# Mutating a minibinder against a bacterial FecR domain protein

The binder covers a surface near the C-terminus of a bacterial FecR domain-containing protein, where β-strands and their adjoining loops expose both backbone edges and hydrophobic side chains.

Target sequence: MLKKIAIFILAPLTIQANVLFGEEFIGGLRNAKGTCSIERNGVDIPAQNGFKILQNDILKTGPNGSIGVIFKDNTRISMGPDSRIVMSRYVFEPDQNRFSFLAKIVKGSLSYISGSLGKLSPESVAVETPTATVGIRGTRFLLKIDNP

Starting 94-residue minibinder: EEDDDGWLEFRVEVDEDSVIPDMYELVMKALPEMIDKLGFTEEEKKKLEEFRERLEIISESPWMEIKIRLPNGKSLYIKAELEDGELRVRFKVR

This is the structural model for those sequences.
Amino acid sequence: MLKKIAIFILAPLTIQANVLFGEEFIGGLRNAKGTCSIERNGVDIPAQNGFKILQNDILKTGPNGSIGVIFKDNTRISMGPDSRIVMSRYVFEPDQNRFSFLAKIVKGSLSYISGSLGKLSPESVAVETPTATVGIRGTRFLLKIDNP
Amino acid sequence: EEDDDGWLEFRVEVDEDSVIPDMYELVMKALPEMIDKLGFTEEEKKKLEEFRERLEIISESPWMEIKIRLPNGKSLYIKAELEDGELRVRFKVR
């Protein structure tokens, strides 16, 4: 007769669903190459494809780096080498007719391809540079800052 | 030409060899004449030259708006619009 010891240990299933569903992301990283990082709340995080981007994240590329971002509205940006871009404002609420896209480029290069935000509200798209604010109503543009 | 709101306007015919001109390049070609006509200080001219040297934009948009920050809380506003083969560039200081 085999002696059976029934140890009834339920491993606790810890799911932090509120943390996962509580994040207000604006887009995701794509095609990260070379030296890339995200600065969030003063902390540098190595960039990886699929990483969720929040408003006010600072995207950084080194001399051999590049980053692409696809936003919730399918707006797409790309950053070339030696770039620093702040995602200062992103609002895409078509049901409430609220739109805003503001990227601040500190240095480097930015390529932009419009998504639904830029098509529905072209006037809501702007890029801020150290010396100017630029509004462009179009499907795509490239902006570069020569930083001494 | 200045309109009622104080905008200085330049008109440029677009070369027929270009289907969609580089709006930023055309605006930057008009900028030196605008600087002469609007009478900026040497400090303001230095800021405008810094802007010209450091920023490059390539766009196929028929519309562009630029606000350049100047000393003493002033700004130079630039509006460019392409319509029917003619570029209209308007400048104002506030």

At the start, binder strand 2 pairs with target L142 and K144, strand 3 pairs with target T133 and G135, and helix 2 rests against target T131 and A132. Below, residues numbered above 100 belong to the target and the rest to the binder. All structures and outcomes are model predictions, untested by experiment. Each round mutates the current lead and is compared with it.

## Round 1: E1D/E56T

Here is the call for E1D/E56T: predicted binding is up. Position 1 makes no stable target contact with either residue, and T56 in strand 2 keeps the backbone hydrogen bond to K144, so the contacts do not explain the gain. Threonine favors strands and removes a negative charge near target D146, either of which might help. This variant becomes the current lead.

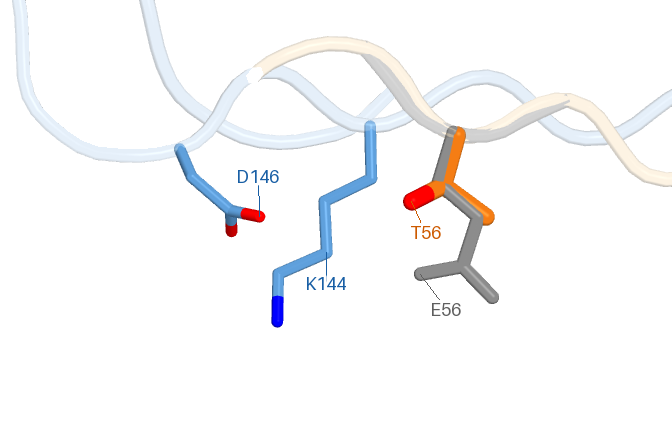
E56T beside target K144 and D146, with the old side chain gray, the new one orange and target residues blue. In every panel, a dashed line is a polar contact in that particular model; the text goes by what most predictions agree on, which may be fewer bonds.

## Round 2: K29R/I58K/S59A/W63K

The outcome of K29R/I58K/S59A/W63K is a predicted gain in binding. Position 29 stays off the interface. K58 loses side-chain contact with L142 but keeps the backbone bond, and loop residue A59 settles against F141. K63 in strand 3 holds on to R137 while giving up tryptophan's contacts with G135 and I136.

Elsewhere, I57 reaches I136, R54 meets P130, and S61 hydrogen-bonds to the G138 backbone. The smaller residues may let the binder seat more closely, though none is tested alone. All four mutations join the current lead.

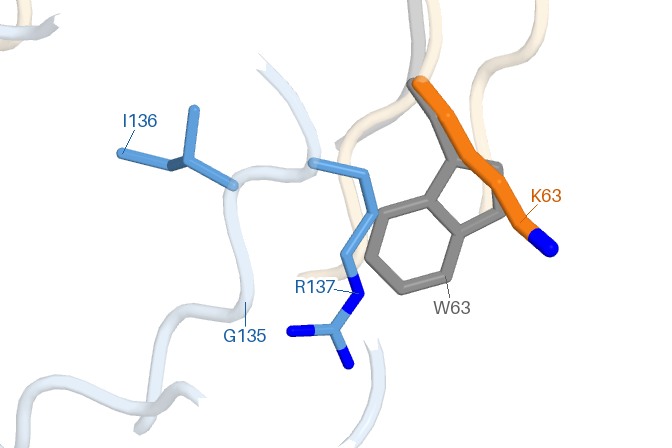
W63K with target G135, I136 and R137.

## Round 3: R54W/I57F/E65Y

When R54W/I57F/E65Y is modeled, the complex is strongly destabilized. W54 in helix 2 trades P130 for N147, F57 in strand 2 adds F141 to its hydrophobic neighbors, and Y65 in strand 3 forfeits glutamate's salt bridge to R137. Binder E50 and F51 lose T131, suggesting that the added bulk displaces helix 2. The current lead stands.

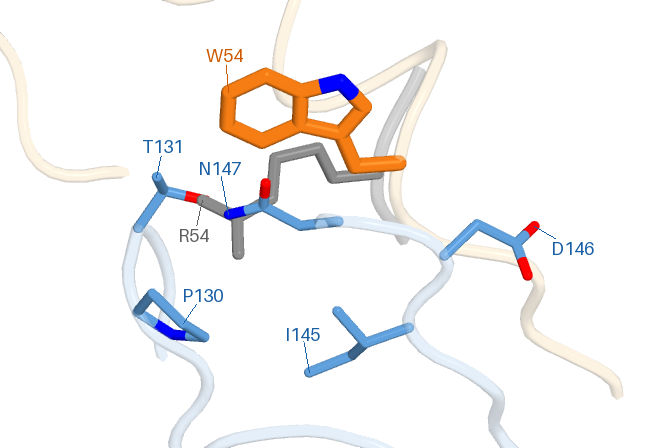
R54W among target P130, T131, I145, D146 and N147.

## Round 4: R29E/S61A/E65W/E86V

For R29E/S61A/E65W/E86V, predicted binding is flat. Positions 29 and 86 lie away from the target, and A61 cannot make serine's hydrogen bond to G138. W65 loses the R137 salt bridge but spreads its ring over A126, T133, V134 and G135, which may compensate. The mutations are not carried forward.

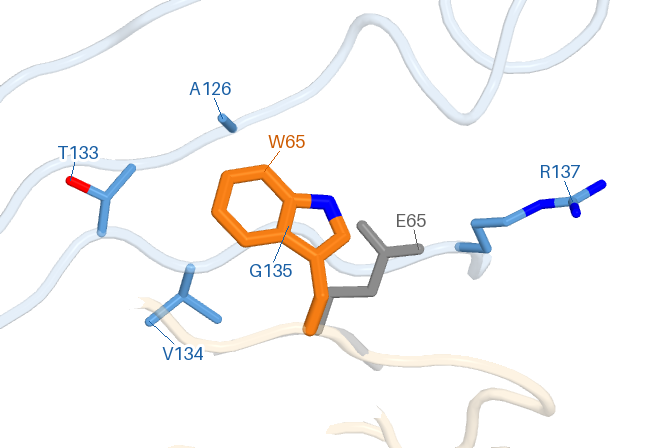
E65W with target A126, T133, V134, G135 and R137.

## Round 5: E53D/L55F

The outcome of E53D/L55F is a large predicted loss of binding. Position 53 in helix 2 only grazes D146, before and after. F55 in strand 2 keeps leucine's contacts with T129 and L143 and extends to V134 and I145, but binder E50, F51 and R54 lose their hold on T131 and P130. The ring may wedge helix 2 away, at a cost that a new pairing of binder E60 with R140 does not repay. The current lead is kept.

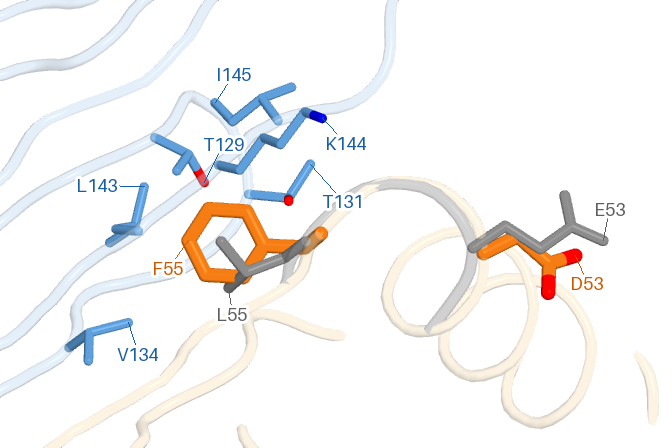
L55F and E53D near target T129, V134, L143 and I145.

## Round 6: K37E/L55V/T56S/K58T

Modeling K37E/L55V/T56S/K58T destabilizes the complex. Position 37 is outside the interface. S56 and T58 preserve the backbone pairing of strand 2, although the hydrogen bond from T56 to D146 disappears. V55 no longer reaches T129 or L143, and helix 2 again loses P130 and T131. Together with round 5, this suggests that leucine is about the size this site accommodates. The variant is dropped.

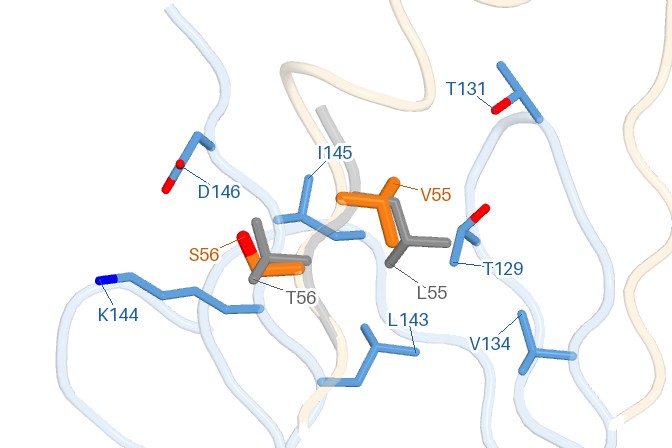
T56S and L55V with target T129, L143, K144 and D146.

## Round 7: I57V/P62A/E65Q/I66V

The call for I57V/P62A/E65Q/I66V is that predicted binding is sharply down. V57 retains L143 but falls short of V134 and I136. Neutral Q65 loses the R137 salt bridge without supplying a broad ring in its place. Loop position 62 remains peripheral, and V66 still touches V134. Thinner hydrophobic packing and the lost charge pair probably both contribute. The current lead is unchanged.

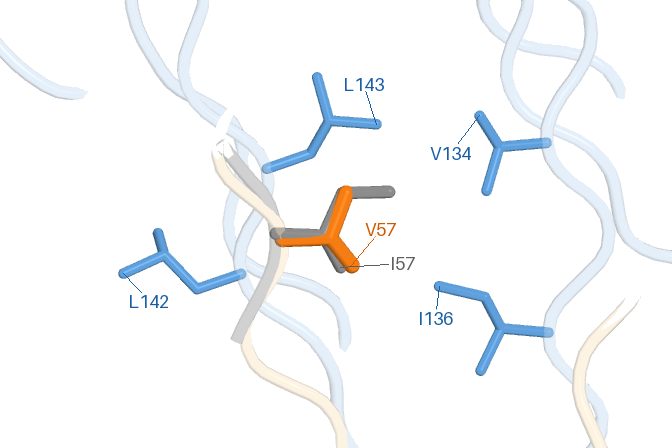
I57V facing target V134, I136, L142 and L143.

## Round 8: F51M/R69H

The outcome of F51M/R69H is a predicted loss of binding. M51 in helix 2 keeps T131 but loses A132. In strand 3, H69 retains the backbone bond to T131 and gains a hydrogen bond to T133, yet gives up arginine's salt bridge to E128 and its bonds to the T129 and P130 backbone. Both mutations plausibly loosen the grip on this turn of the target, and neither is retained.

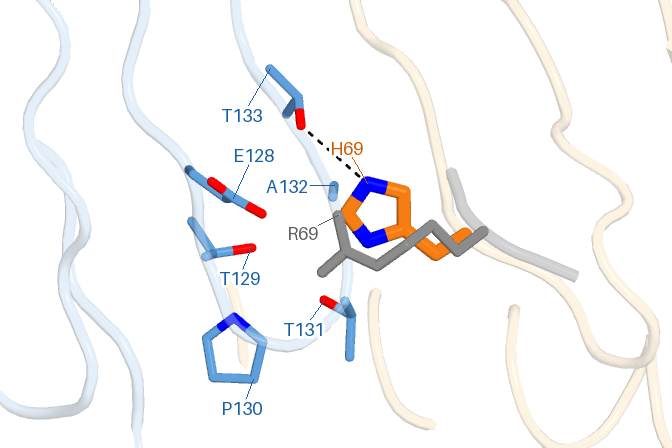
R69H beside the target segment from E128 to T133.

## Round 9: T56S/K58P/E65W

When T56S/K58P/E65W is modeled, the complex is greatly destabilized. S56 loses the bond to D146, and W65 exchanges its salt bridge for the same ring contacts as in round 4. P58 touches L142 and still bonds to its backbone, but proline has no amide hydrogen to donate and may distort strand 2. Helix 2 loses P130 and T131, and binder K63 sits close to the like-charged R137. The current lead stays.

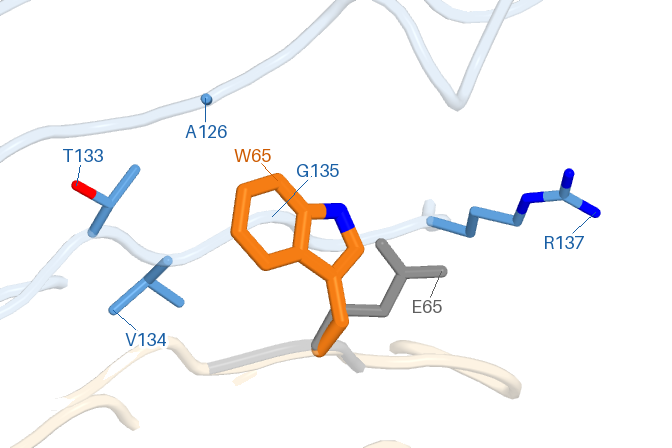
E65W alongside target A126, T133, V134, G135 and R137.

## Round 10: R54K/L55M/A59L/E65P

For R54K/L55M/A59L/E65P, predicted binding is far down. The model cannot place the binder reliably, so the new contacts are unknown. In the current lead, R54 meets P130 and D146, L55 meets T129 and L143, A59 meets F141, and E65 engages G135 and R137. Proline at 65 could disrupt the pairing of strand 3, but the other mutations may share the blame. The variant is set aside.

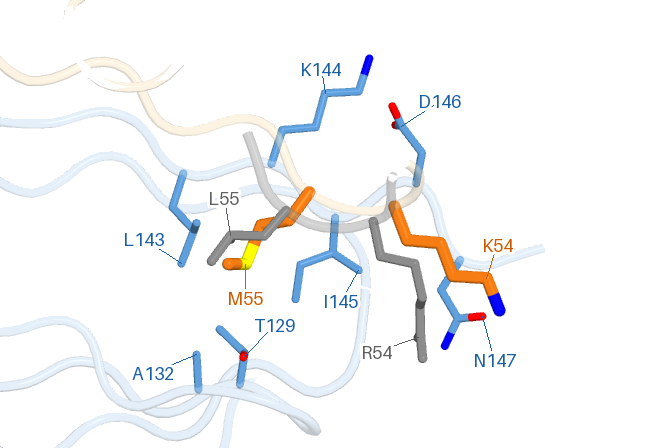
L55M and R54K with target T129, A132, L143 and D146.

## Round 11: E53Y/K67Y/I68D

The outcome of E53Y/K67Y/I68D is a large predicted loss of binding, again with no dependable arrangement of the complex. Before mutation, K67 pairs with the T133 backbone, while E53 and I68 only brush the target. Aspartate is a poor strand former and puts a charge in place of a hydrophobic residue, so I68D might unsettle strand 3 itself. The current lead remains.

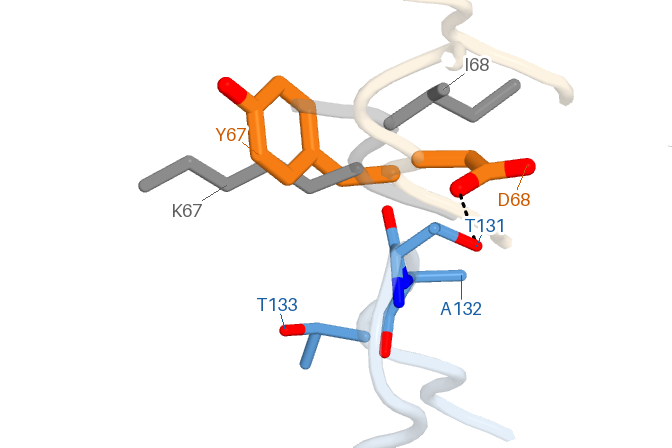
K67Y and I68D near target T131, A132 and T133.

## Round 12: F51Q/E53R/K58F/K67N

Modeling F51Q/E53R/K58F/K67N destabilizes the complex. Polar Q51 loses A132 and scarcely reaches T131, while R53 stays marginal to D146. F58 adds side-chain contact with L142, and N67 keeps the backbone bond to T133. Binder I57 also loses I136. As in round 8, removing the ring at 51 is a plausible cause, though not an isolated one. These mutations are discarded.

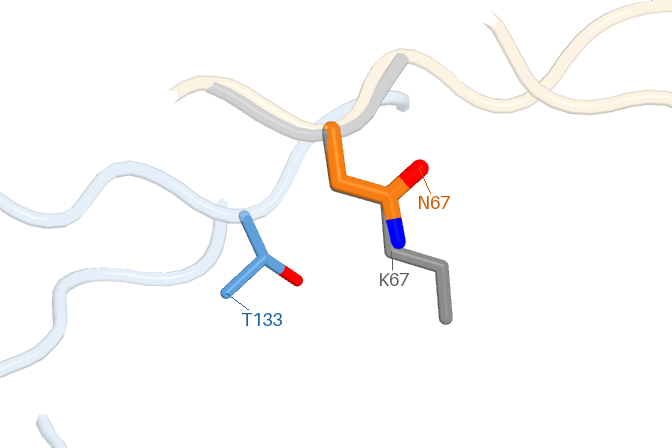
K67N next to target T133.

## Round 13: V12E/E25K/S61A

Here is the call for V12E/E25K/S61A: predicted binding is up. Positions 12 in strand 1 and 25 in helix 1 make no lasting target contact. A61 gives up the hydrogen bond to G138 and only skims that loop, and T56 loses its bond to D146. The contacts do not account for the gain, which might arise within the binder's own fold. This variant becomes the current lead.

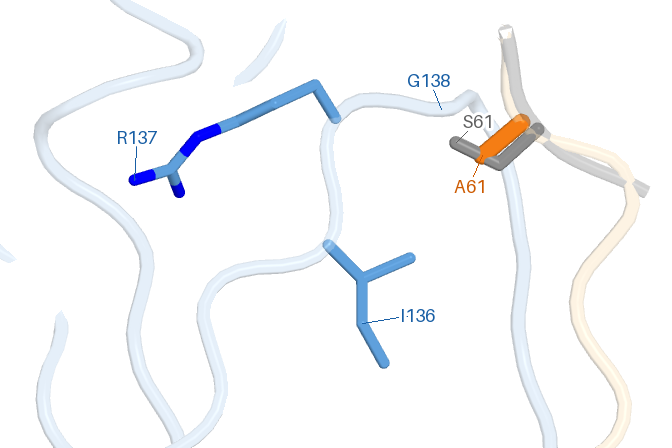
S61A beside target I136, R137 and G138.

## Round 14: D5P/K67R

The outcome of D5P/K67R is no real change in predicted binding. Position 5 lies in a loop away from the target. R67 keeps lysine's positive charge and its backbone bond to T133, consistent with a contact that relies on the main chain. The current lead is retained.

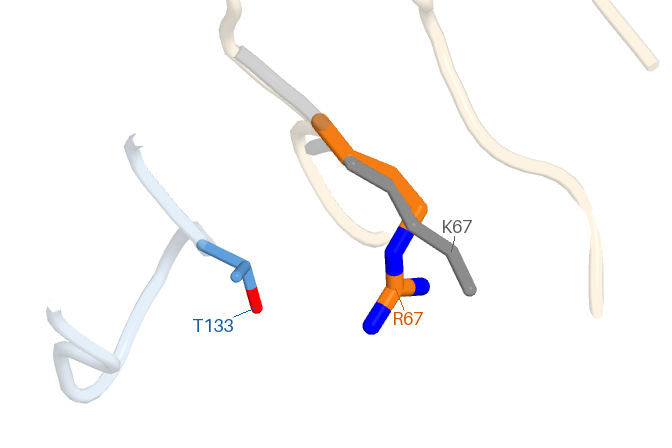
K67R with target T133.

## Round 15: F51V/A59L

When F51V/A59L is modeled, the complex is strongly destabilized. The shorter V51 keeps T131 but loses A132, and the larger L59 contacts F141 instead of I136, where A59 sits in the current lead. Binder R54 loses P130, L55 loses T129, and K63 loses its backbone bond to R137, although R69 gains a salt bridge to E128. Too little bulk at one end and too much at the other may shift the binder. Neither mutation is kept.

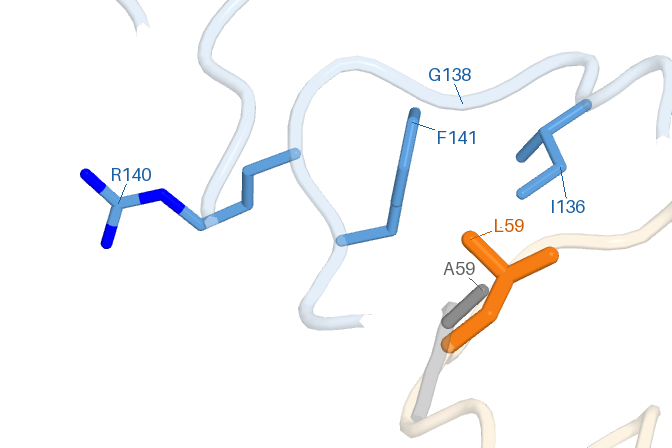
A59L among target I136, G138, R140 and F141.

## What the target wants from a binder

The best design comes from round 13. It carries E1D, V12E, E25K, K29R, E56T, I58K, S59A, W63K and S61A, and is predicted to bind far better than the start, with a confidently modeled interface.

Final sequence: DEDDDGWLEFREEVDEDSVIPDMYKLVMRALPEMIDKLGFTEEEKKKLEEFRERLTIKAEAPKMEIKIRLPNGKSLYIKAELEDGELRVRFKVR

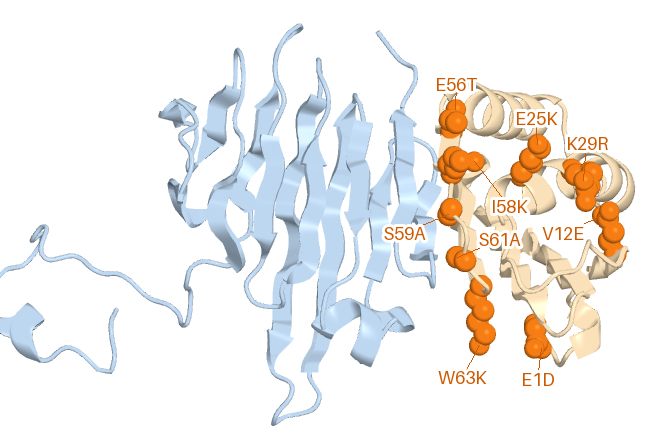
The whole final complex, with the target pale blue, the binder pale orange and side chains that differ from the start as orange spheres.

The predictions favor two binder strands paired with the target backbone: positions 56 and 58 with K144 and L142, and positions 63, 65 and 67 with R137, G135 and T133. Polar side chains suit these positions, with threonine at 56, lysine at 58 and 63, and lysine or arginine at 67. Glutamate at 65 complements R137, although tryptophan is tolerated in one combination.

Between these strands, the models favor medium-sized hydrophobic residues, with L55, I57, M64 and I66 covering target T129, V134, I136 and L143, and a small alanine at 59. Helix 2 does best with E50, F51 and R54 against the turn from P130 to A132.

Since every round combines mutations, the cautions for single positions are inferences. The predictions disfavor larger or smaller residues at 55 and 57, loss of the ring at 51, leucine at 59, proline in the paired strands and aspartate at 68. Extra local contacts appear not to pay when helix 2 loses its hold on the target.